Mutating a nanobody against a SAF domain-containing protein

The target is a SAF domain-containing protein from Pseudomonadota, or possibly one domain of it: MKTAWQALGQVDYAVKSSEQGNLKFRRSLYFVKDLQPGDLITPDAVRSVRPAFGLAPKYLASILGCRLVQPVTYGCPVTWEVLDKTAG

The starting binder is this nanobody, numbered sequentially rather than by an antibody scheme: QVQLVETGGGLVQAGGSLRLSCAASGSTSSIRAYGWFRQAPGKEREFVATIRWRSGEAYYADSVKGRFTISRDNGKNMVYLQMHSLKPEDTAIYYCAAVERPYDYYSPPTIYWGQGTQVTVSS

Predicted starting complex, target first:
């Protein structure tokens, strides 16, 4: 399933000057690997792209090192519901 | 309330090294992780590194992996970013972040930010 990655790949990671003051869509985090319950979220498993339905990129420090509580697939938005929020 | 103060920024030649420090004060017992983010002019803030406070487990953005090391001193409430092999692309304001354990299941975790310290890497 590469459709979400292809859409993500079209999003410019750097904010272009023409869009800096008037961004209509915020970037958000999406999984770029299939992961299973108990797997750790590592930097290679998520990408910051246009903010459709995932967590804002500022939450990367919050989620890296958390474990999943349900399976996720490539292209899924990162959400709090899939994470073990109680892990310290 | 948590207050974060970054120090250690400055001007350095490409290939050089800097060590950033972040002093945390206030109600820090609820903080589960600290991190570093950076923002270059005209760009969005981007993740650099994070460290889980209890375990000491660290994670890095691909662009800095192998060159930067995040560390902590629990007794001093200090977080460090040791930067080696600096490149002009590393030029940015570097922000310390502290991530609070969520108050409840439905609330996003509170993130505290420092005021930032400038790092400039000349070629």
């Amino acid at each position: 399933m590469k459709t979400a990655w292809q859409a993500l790949g079209q999003v410019d990671y750097a904010v272009k000057s023409s869009e800096q003051g008037n961004l209509k869509f915020r970037r958000s985090l999406y999984f770029v690997k299939d992961l299973q319950p108990g797997d750790l979220i590592t930097p290679d498993a998520v990408r910051s792209v246009r903010p459709a339905f995932g967590l804002a990129p500022k939450y990367l420090a919050s989620i890296l090192g958390c474990r999943l509580v349900q399976p996720v697939t490539y292209g899924c938005p990162v959400t709090w519901e899939v994470l073990d929020k109680t892990a310290g | 309330q948590v207050q974060l103060v970054e120090t250690g920024g400055g001007l350095v030649q490409a290939g050089g090294s800097l060590r950033l420090s972040c002093a945390a004060s206030g109600s820090t017992s609820s903080i589960r992780a600290y991190g570093w983010f950076r923002q270059a002019p005209g760009k969005e803030r981007e993740f650099v590194a994070t460290i889980r406070w209890r375990s000491g487990e660290a994670y890095y953005a691909d662009s800095v992996k192998g060159r930067f090391t995040i560390s902590r001193d629990n007794g001093k409430n200090m977080v460090y970013l040791q930067m080696h092999s600096l490149k002009p692309e590393d030029t940015a304001i570097y922000y310390c972040a502290a991530v609070e354990r969520p108050y409840d299941y439905y609330s996003p975790p509170t993130i505290y930010w420092g005021q930032g310290t400038q790092v400039t890497v000349s070629s």

Every structure and every change in binding described here is a computed prediction, not a measurement.

Round 1. The D104P variant is predicted to bind the target worse than the starting design, which remains the incumbent. Asp104, in the binder's CDR3, only grazes target Lys85, so little direct contact is at stake. Proline may restrict the loop's shape, but the variant has no reliable pose in which to check that.

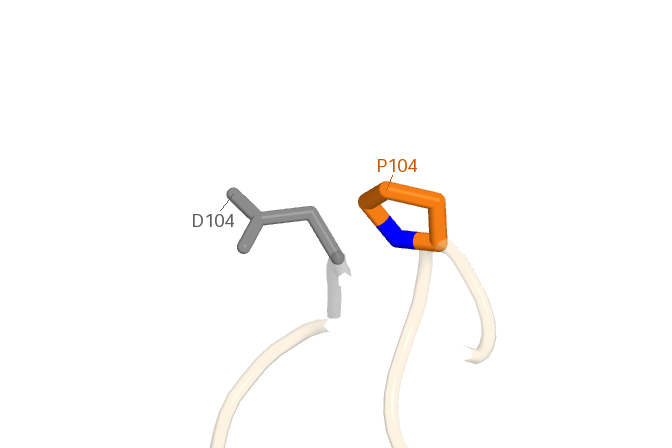
D104P is laid onto the earlier design's pose, with the old side chain gray and the new one orange; target residues, blue in close-ups, are too distant to be drawn. In every panel, a dashed line is a polar contact in that particular model; the text goes by what most predictions agree on, which may be fewer bonds.

Round 2. With R101L, the binder appears in the model to bind less tightly, and the mutation is dropped. Arg101 in CDR3 just brushes Gly88, the last residue of the target chain, and the leucine variant cannot be placed with confidence. A positive charge is gone, but so faint a contact does not explain the result.

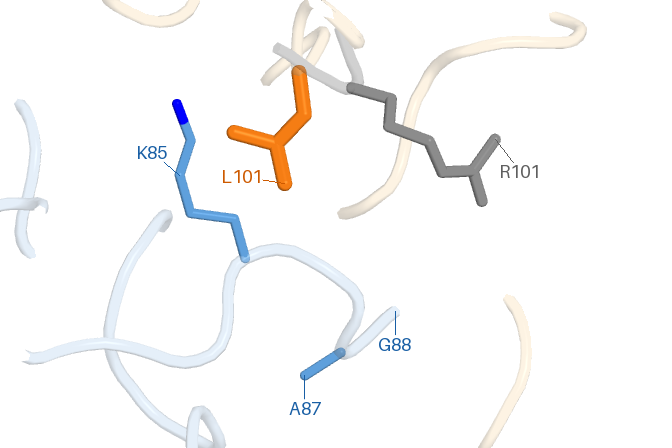
R101L is shown with target Lys85, Ala87 and Gly88.

Round 3. R32E/Y106F/I111L is predicted to make the binder less sticky toward the target. Arg32 in CDR1 hydrogen-bonds to the target backbone at Ser62, Lys85 and Ala87. In CDR3, Tyr106 hardly reaches target Lys85, while Ile111 rests against target Lys58 and Tyr59. Glutamate cannot donate hydrogen bonds as arginine does, which makes it a suspect, but the three mutations are not separated and the new pose is uncertain.

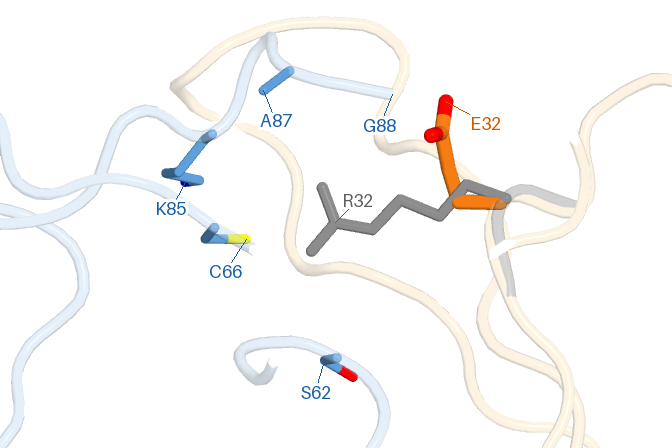
R32E is laid onto the earlier pose, near target Ser62, Lys85 and Ala87.

Round 4. The R54Y/Y59F variant is expected to bind worse than the incumbent. Both positions are in CDR2. Arg54 has no persistent contact with the target, whereas the binder's Tyr59 (the target also has a Tyr59) lies against target Pro43, Leu64 and Gly65. Phenylalanine keeps the ring and removes only the hydroxyl. No dependable pose emerges, and the old contacts do not show which mutation is costly.

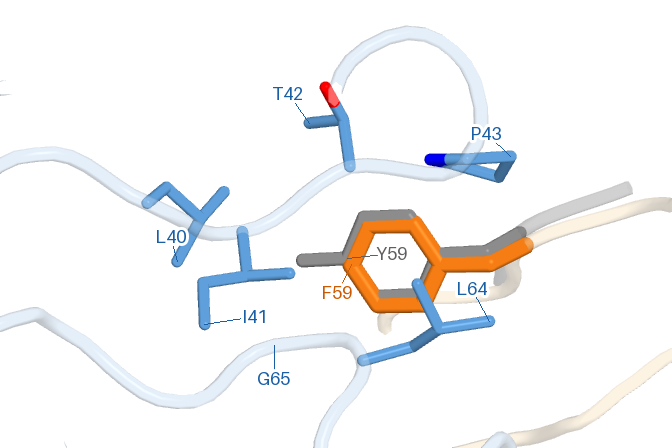
Y59F is shown with target Pro43, Leu64, Gly65 and their neighbors.

Round 5. With Y59L/P108S, the modelled binder holds the target less tightly. Leucine replaces the flat ring on target Pro43, Leu64 and Gly65, and serine replaces a CDR3 proline that leans on target Tyr59. Either could reduce nonpolar contact, and serine may also loosen the loop, though the new contacts cannot be established.

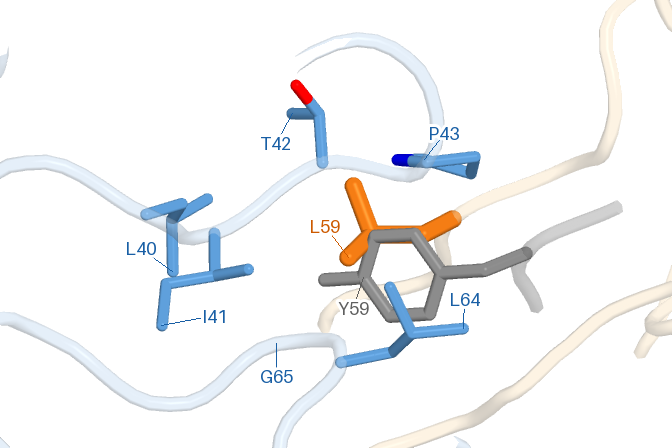
Y59L appears beside target Leu40 to Pro43, Leu64 and Gly65.

Round 6. Y59L/Y105F lowers the binder's predicted stickiness. Tyr105 in CDR3 hydrogen-bonds to target Lys85 through its own backbone, which phenylalanine could in principle do too. Suspicion therefore falls again on losing the ring at binder position 59, although leucine is not tested alone and the variant's placement is unreliable.

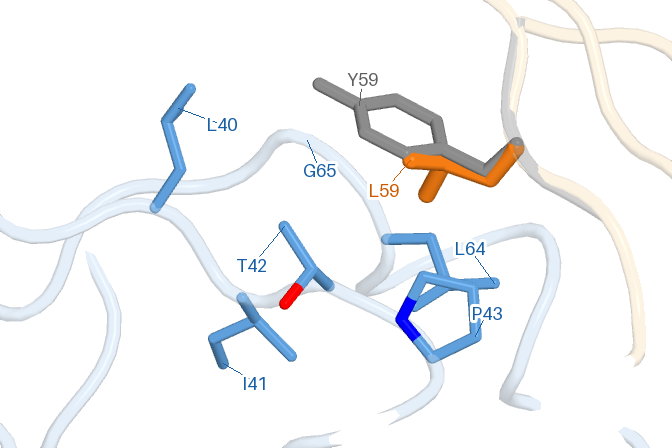
Y59L is laid onto the earlier pose, among target residues including Pro43, Leu64 and Gly65.

Round 7. The Y59F/I111Q variant is predicted to bind about as well as the incumbent. Phe59 keeps the tyrosine's contacts with target Pro43, Leu64 and Gly65 and also reaches Leu40 and Thr42. Gln111 still lies against target Tyr59, but trades packing against Lys58 for hydrogen bonds to the Lys58 backbone and to Ser62. The mutations may each be neutral or may offset each other. The added contacts bring no net gain, and the starting design stays.

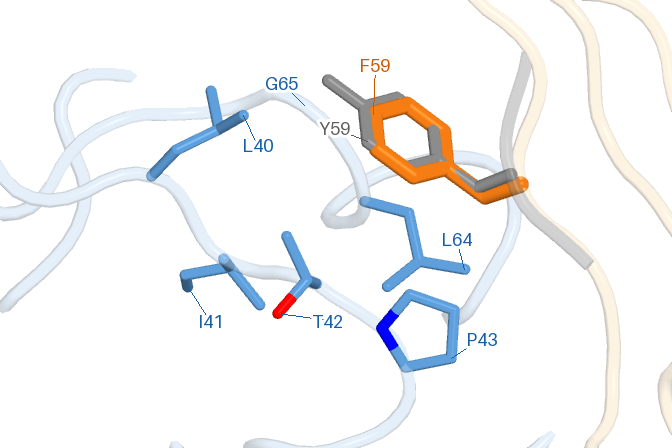
Y59F is shown with target Leu40, Thr42, Pro43, Leu64 and Gly65.

Round 8. With Y105N, the binder is predicted to bind more tightly, and this variant becomes the incumbent. Asn105 retains the hydrogen bond from its own backbone to target Lys85. It also packs against that lysine, and its side chain bonds to the target backbone at Lys85 and Thr86. A short amide that can both donate and accept hydrogen bonds seems well matched to this stretch of loop. The gain apparently outweighs the loss of a bond between binder Arg52 and the backbone of target Gly88.

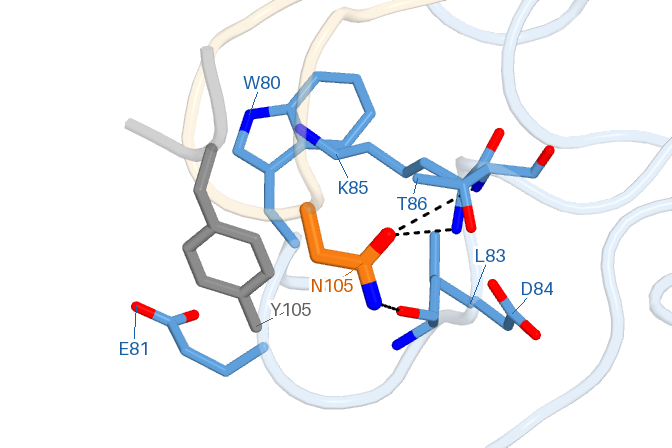
Y105N is shown with target Trp80, Glu81 and Leu83 to Thr86.

Round 9. Y59K/D104N/S107F is expected to leave the binder far less sticky than the new incumbent. Lysine puts a charge where the ring covers target Pro43, Leu64 and Gly65, a largely nonpolar patch. In CDR3, Asp104 only skims target Lys85 and Thr86, but the backbone of Ser107 bonds to Lys85, and a bulky phenylalanine might displace it. Without a trustworthy pose, the blame cannot be divided.

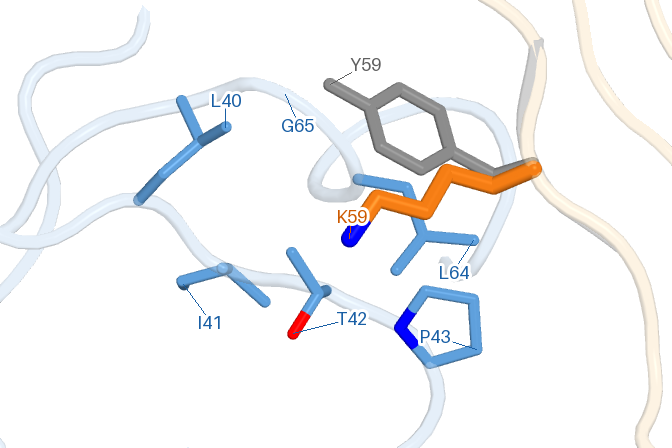
Y59K is laid onto the earlier pose, beside target Pro43, Leu64 and Gly65.

Round 10. The A33R/V99L/N105D variant is computed to bind far worse, and its pose is unresolved. Ala33 in CDR1 scarcely meets target Ala61, and Val99 in CDR3 sits on target Ala61 and Ser62, so both replacements add bulk beside the same helix. Aspartate at 105 keeps the shape of asparagine but lacks its donor group and brings a negative charge toward the target backbone. That could undo the bonds to Lys85 and Thr86, though the effect is not isolated.

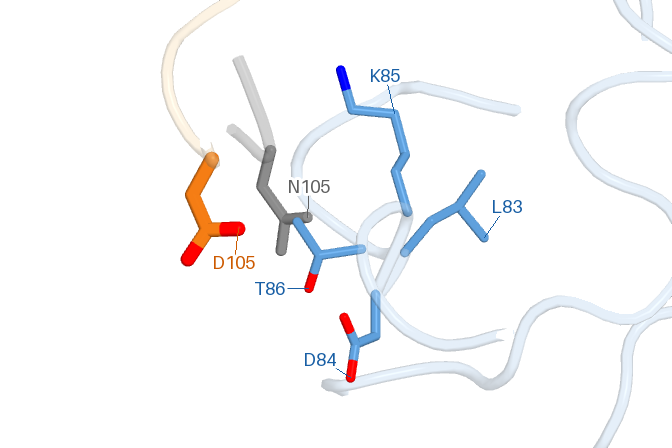
N105D is laid onto the earlier pose, alongside target Leu83 to Thr86.

Round 11. With A33R/N105Y/I111T, predicted binding is far less tight. Arginine again replaces the small alanine near target Ala61. Restoring Tyr105 gives up the amide favored in round 8, and threonine offers less nonpolar surface than Ile111 to target Lys58 and Tyr59. The reversion probably accounts for some of the loss, but there is no credible pose from which to judge the other two mutations.

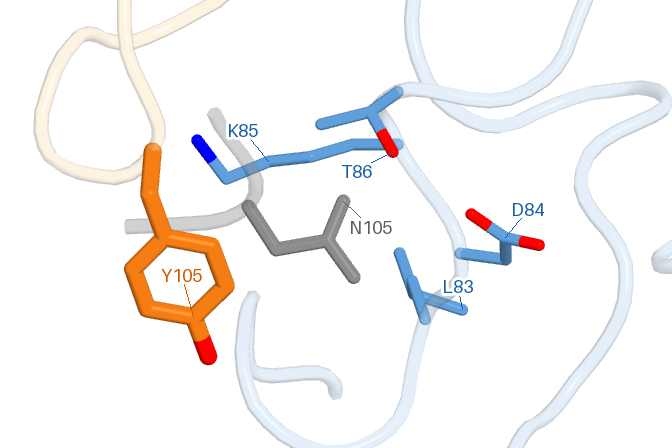
N105Y is shown with target Leu83, Asp84, Lys85 and Thr86.

Round 12. T50V makes the binder less sticky in the prediction. Thr50 in CDR2 nestles against target Ala61 and Leu64, and valine is nearly the same shape, with a methyl in place of the hydroxyl. The variant cannot be positioned reliably, and the packing contacts do not explain why so small a change is unfavorable in this incumbent.

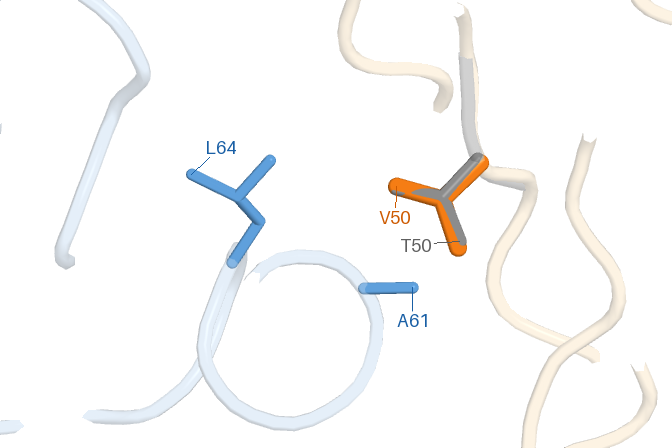
T50V is shown with target Ala61 and Leu64.

Round 13. The P108Y/P109R variant is predicted to bind far worse. Both CDR3 prolines press against target Tyr59, and Pro109 also meets target Trp80. Proline rings fit well against aromatic side chains and stiffen a loop, so two large, more flexible replacements plausibly sacrifice fit and shape together. No convincing pose is found, and neither position is tested separately.

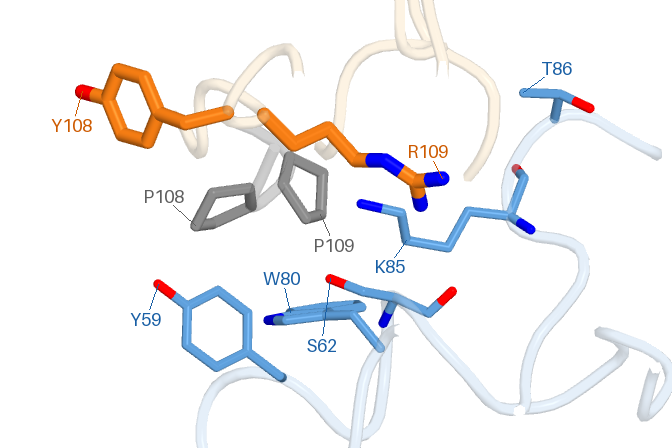
P108Y and P109R are laid onto the earlier pose, near target Tyr59, Ser62 and Trp80.

Round 14. With Y59V/D104S, the binder is expected to bind far less tightly. Valine is probably too short to cover target Pro43, Leu64 and Gly65 as the ring does. Asp104 makes only glancing contact with target Lys85 and Thr86, yet each variant that replaces it loses ground, so it may help organize CDR3. The pose is too uncertain to confirm either idea.

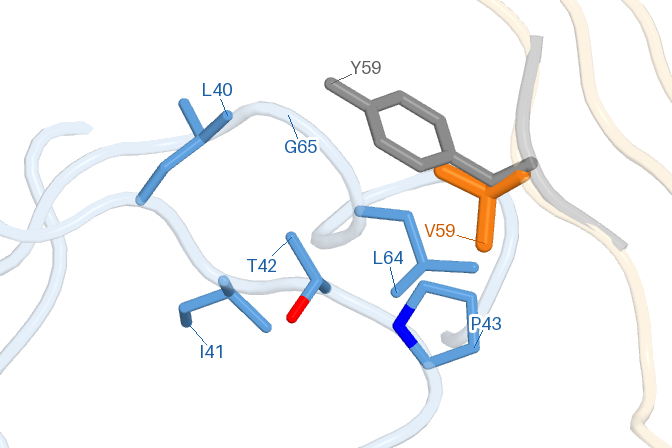
Y59V is laid onto the earlier pose, next to target Pro43, Leu64 and Gly65.

Round 15. S107G/I111S renders the modelled binder far less sticky, so the Y105N design remains the incumbent. Glycine could still make the backbone bond from position 107 to target Lys85, but it adds flexibility there. Serine at 111 removes most of the side chain that rests on target Lys58 and Tyr59. A looser loop with less packing is a reasonable guess, given that no pose is well supported.

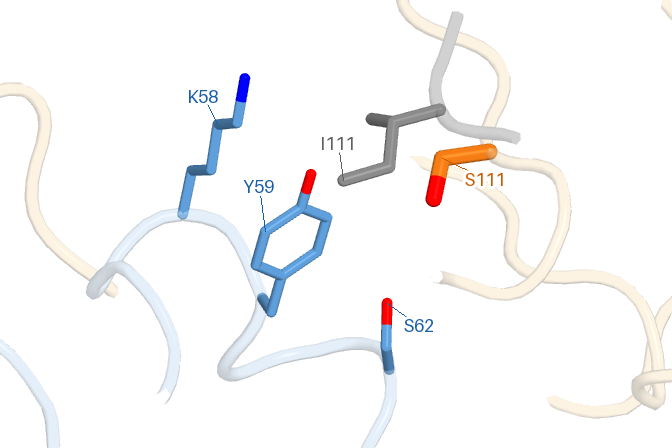
I111S is shown with target Lys58, Tyr59 and Ser62.

Round 16. The A33R/V99I/R101F variant is predicted to bind far better, and all three mutations join Y105N in the incumbent. Where Ala33 hardly reaches the target, Arg33 hydrogen-bonds to its backbone at Ala61, Leu64 and Gly88. Ile99 keeps the valine's contacts with target Ala61 and Ser62. Phe101 replaces an arginine that has no lasting contact and settles against target Ser62, Lys85 and Gly88. Arg33 and Phe101 thus both bridge the target's helix and its tail, which may explain the gain, though no single mutation can be credited. A33R also features in two large losses, so its companions seem to matter. Nearby, binder Phe47 gains contact with target Ala61, and binder Thr50 leaves Leu64 and bonds to the Ala61 backbone. Binder Arg52 shifts a backbone bond from target Leu64 to Gly65, while binder Arg32 loses its bond to Ala87.

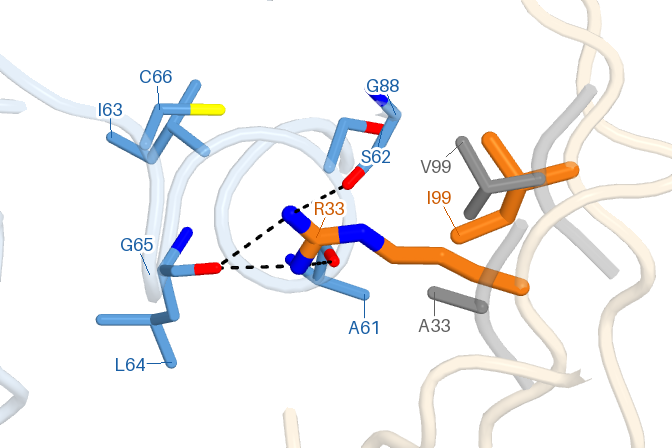
A33R and V99I are shown with target Ala61 to Cys66 and Gly88.

Round 17. With F101I/N105G, the binder is computed to bind less tightly than this incumbent. Ile101 loses the ring's contact with target Ser62 and merely brushes Lys85 and Gly88. Gly105 keeps its backbone bond to target Lys85, but has no side chain for the bonds Asn105 now makes to the backbone of Leu83, Lys85 and Thr86. Both mutations thin the contact with the tail, and new packing by binder Arg33 on target Ser62 and binder Thr50 on target Leu64 apparently does not compensate.

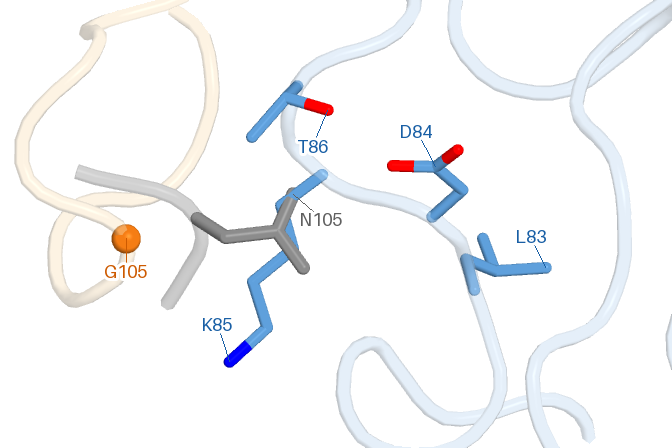
N105G is shown with target Leu83 to Thr86.

Round 18. Y59V alone is predicted to make the binder less sticky and is not kept. Valine touches target Leu40 and Thr42 instead of Pro43, Leu64 and Gly65, and the binder shifts on the target. Its Arg33 loses bonds to the backbone of target Ala61 and Gly88 while gaining one to Ser62. Its framework Phe37 leaves target Lys58, and its Arg32 comes to rest on target Ala87 and Gly88. The ring at 59 therefore seems to help hold the wider interface in register.

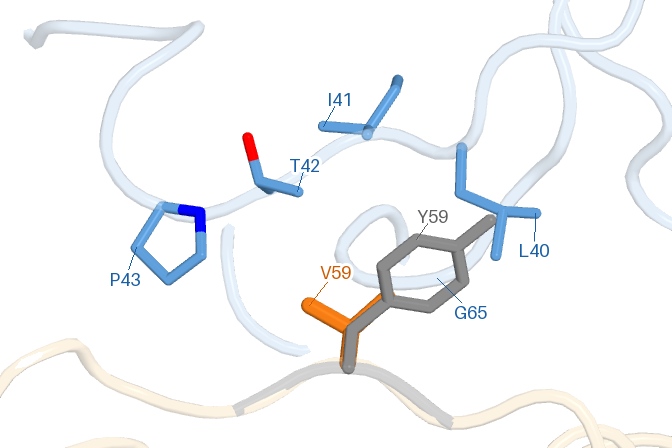
Y59V is shown with the old binder laid onto the new pose, beside target Leu40 to Pro43 and Gly65.

Round 19. The T50V/Y59F variant is predicted to bind better and becomes the incumbent. Val50 stays against target Ala61 but gives up the threonine's bond to its backbone, and Phe59 covers target Pro43, Leu64 and Gly65 as tyrosine does. Binder Arg52 gains packing on target Gly65, and binder Pro102 on target Lys85. Removing two hydroxyls may make this surface cheaper to bury. However, T50V alone is unfavorable in round 12, so any benefit from valine presumably depends on Phe59 or on the mutations from round 16.

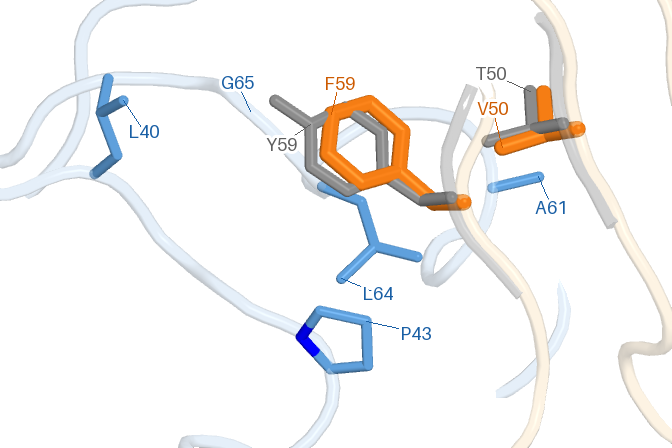
T50V and Y59F are shown with target Leu40, Pro43, Ala61, Leu64 and Gly65.

The best design overall is A33R/T50V/Y59F/V99I/R101F/Y105N, predicted to bind far better than the starting nanobody, with a confidently modelled interface: QVQLVETGGGLVQAGGSLRLSCAASGSTSSIRRYGWFRQAPGKEREFVAVIRWRSGEAFYADSVKGRFTISRDNGKNMVYLQMHSLKPEDTAIYYCAAIEFPYDNYSPPTIYWGQGTQVTVSS

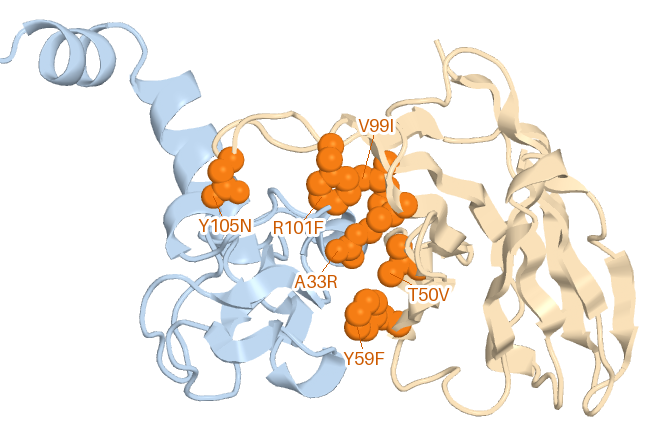
The whole final complex is shown with the target pale blue, the binder pale orange and the side chains that differ from the start as orange spheres.

The predictions favor a binder that covers the target's helix from Lys58 to Ser62 and also holds its tail from Leu83 to Gly88. The hydrogen bonds go mainly to the target's backbone. Asparagine at binder position 105 has the clearest support, being the only mutation to improve predicted binding alone. Binder Arg33 and Arg52 supply further donors, and the backbone at 105 and 107 engages target Lys85. Arg33 is favored as part of a set, with a branched isoleucine at 99 on target Ala61 and an aromatic ring at 101 between helix and tail.

For packing, the predictions favor an aromatic ring at binder position 59 over target Pro43, Leu64 and Gly65, best as phenylalanine paired with Val50 once that set is in place. The best design also keeps framework Phe37 and Phe47 on the helix, Pro108 and Pro109 against target Tyr59 and Trp80, and Ile111 against target Lys58 and Tyr59.

The predictions disfavor aliphatic or charged residues at binder position 59, loss of the amide at 105, small polar residues at 111, and replacement of Asp104, Ser107 or the proline pair. Most of these warnings come from combined mutations, so they are less certain for any one position, and a mutation disfavored in one background can be worth retesting after its neighbors change.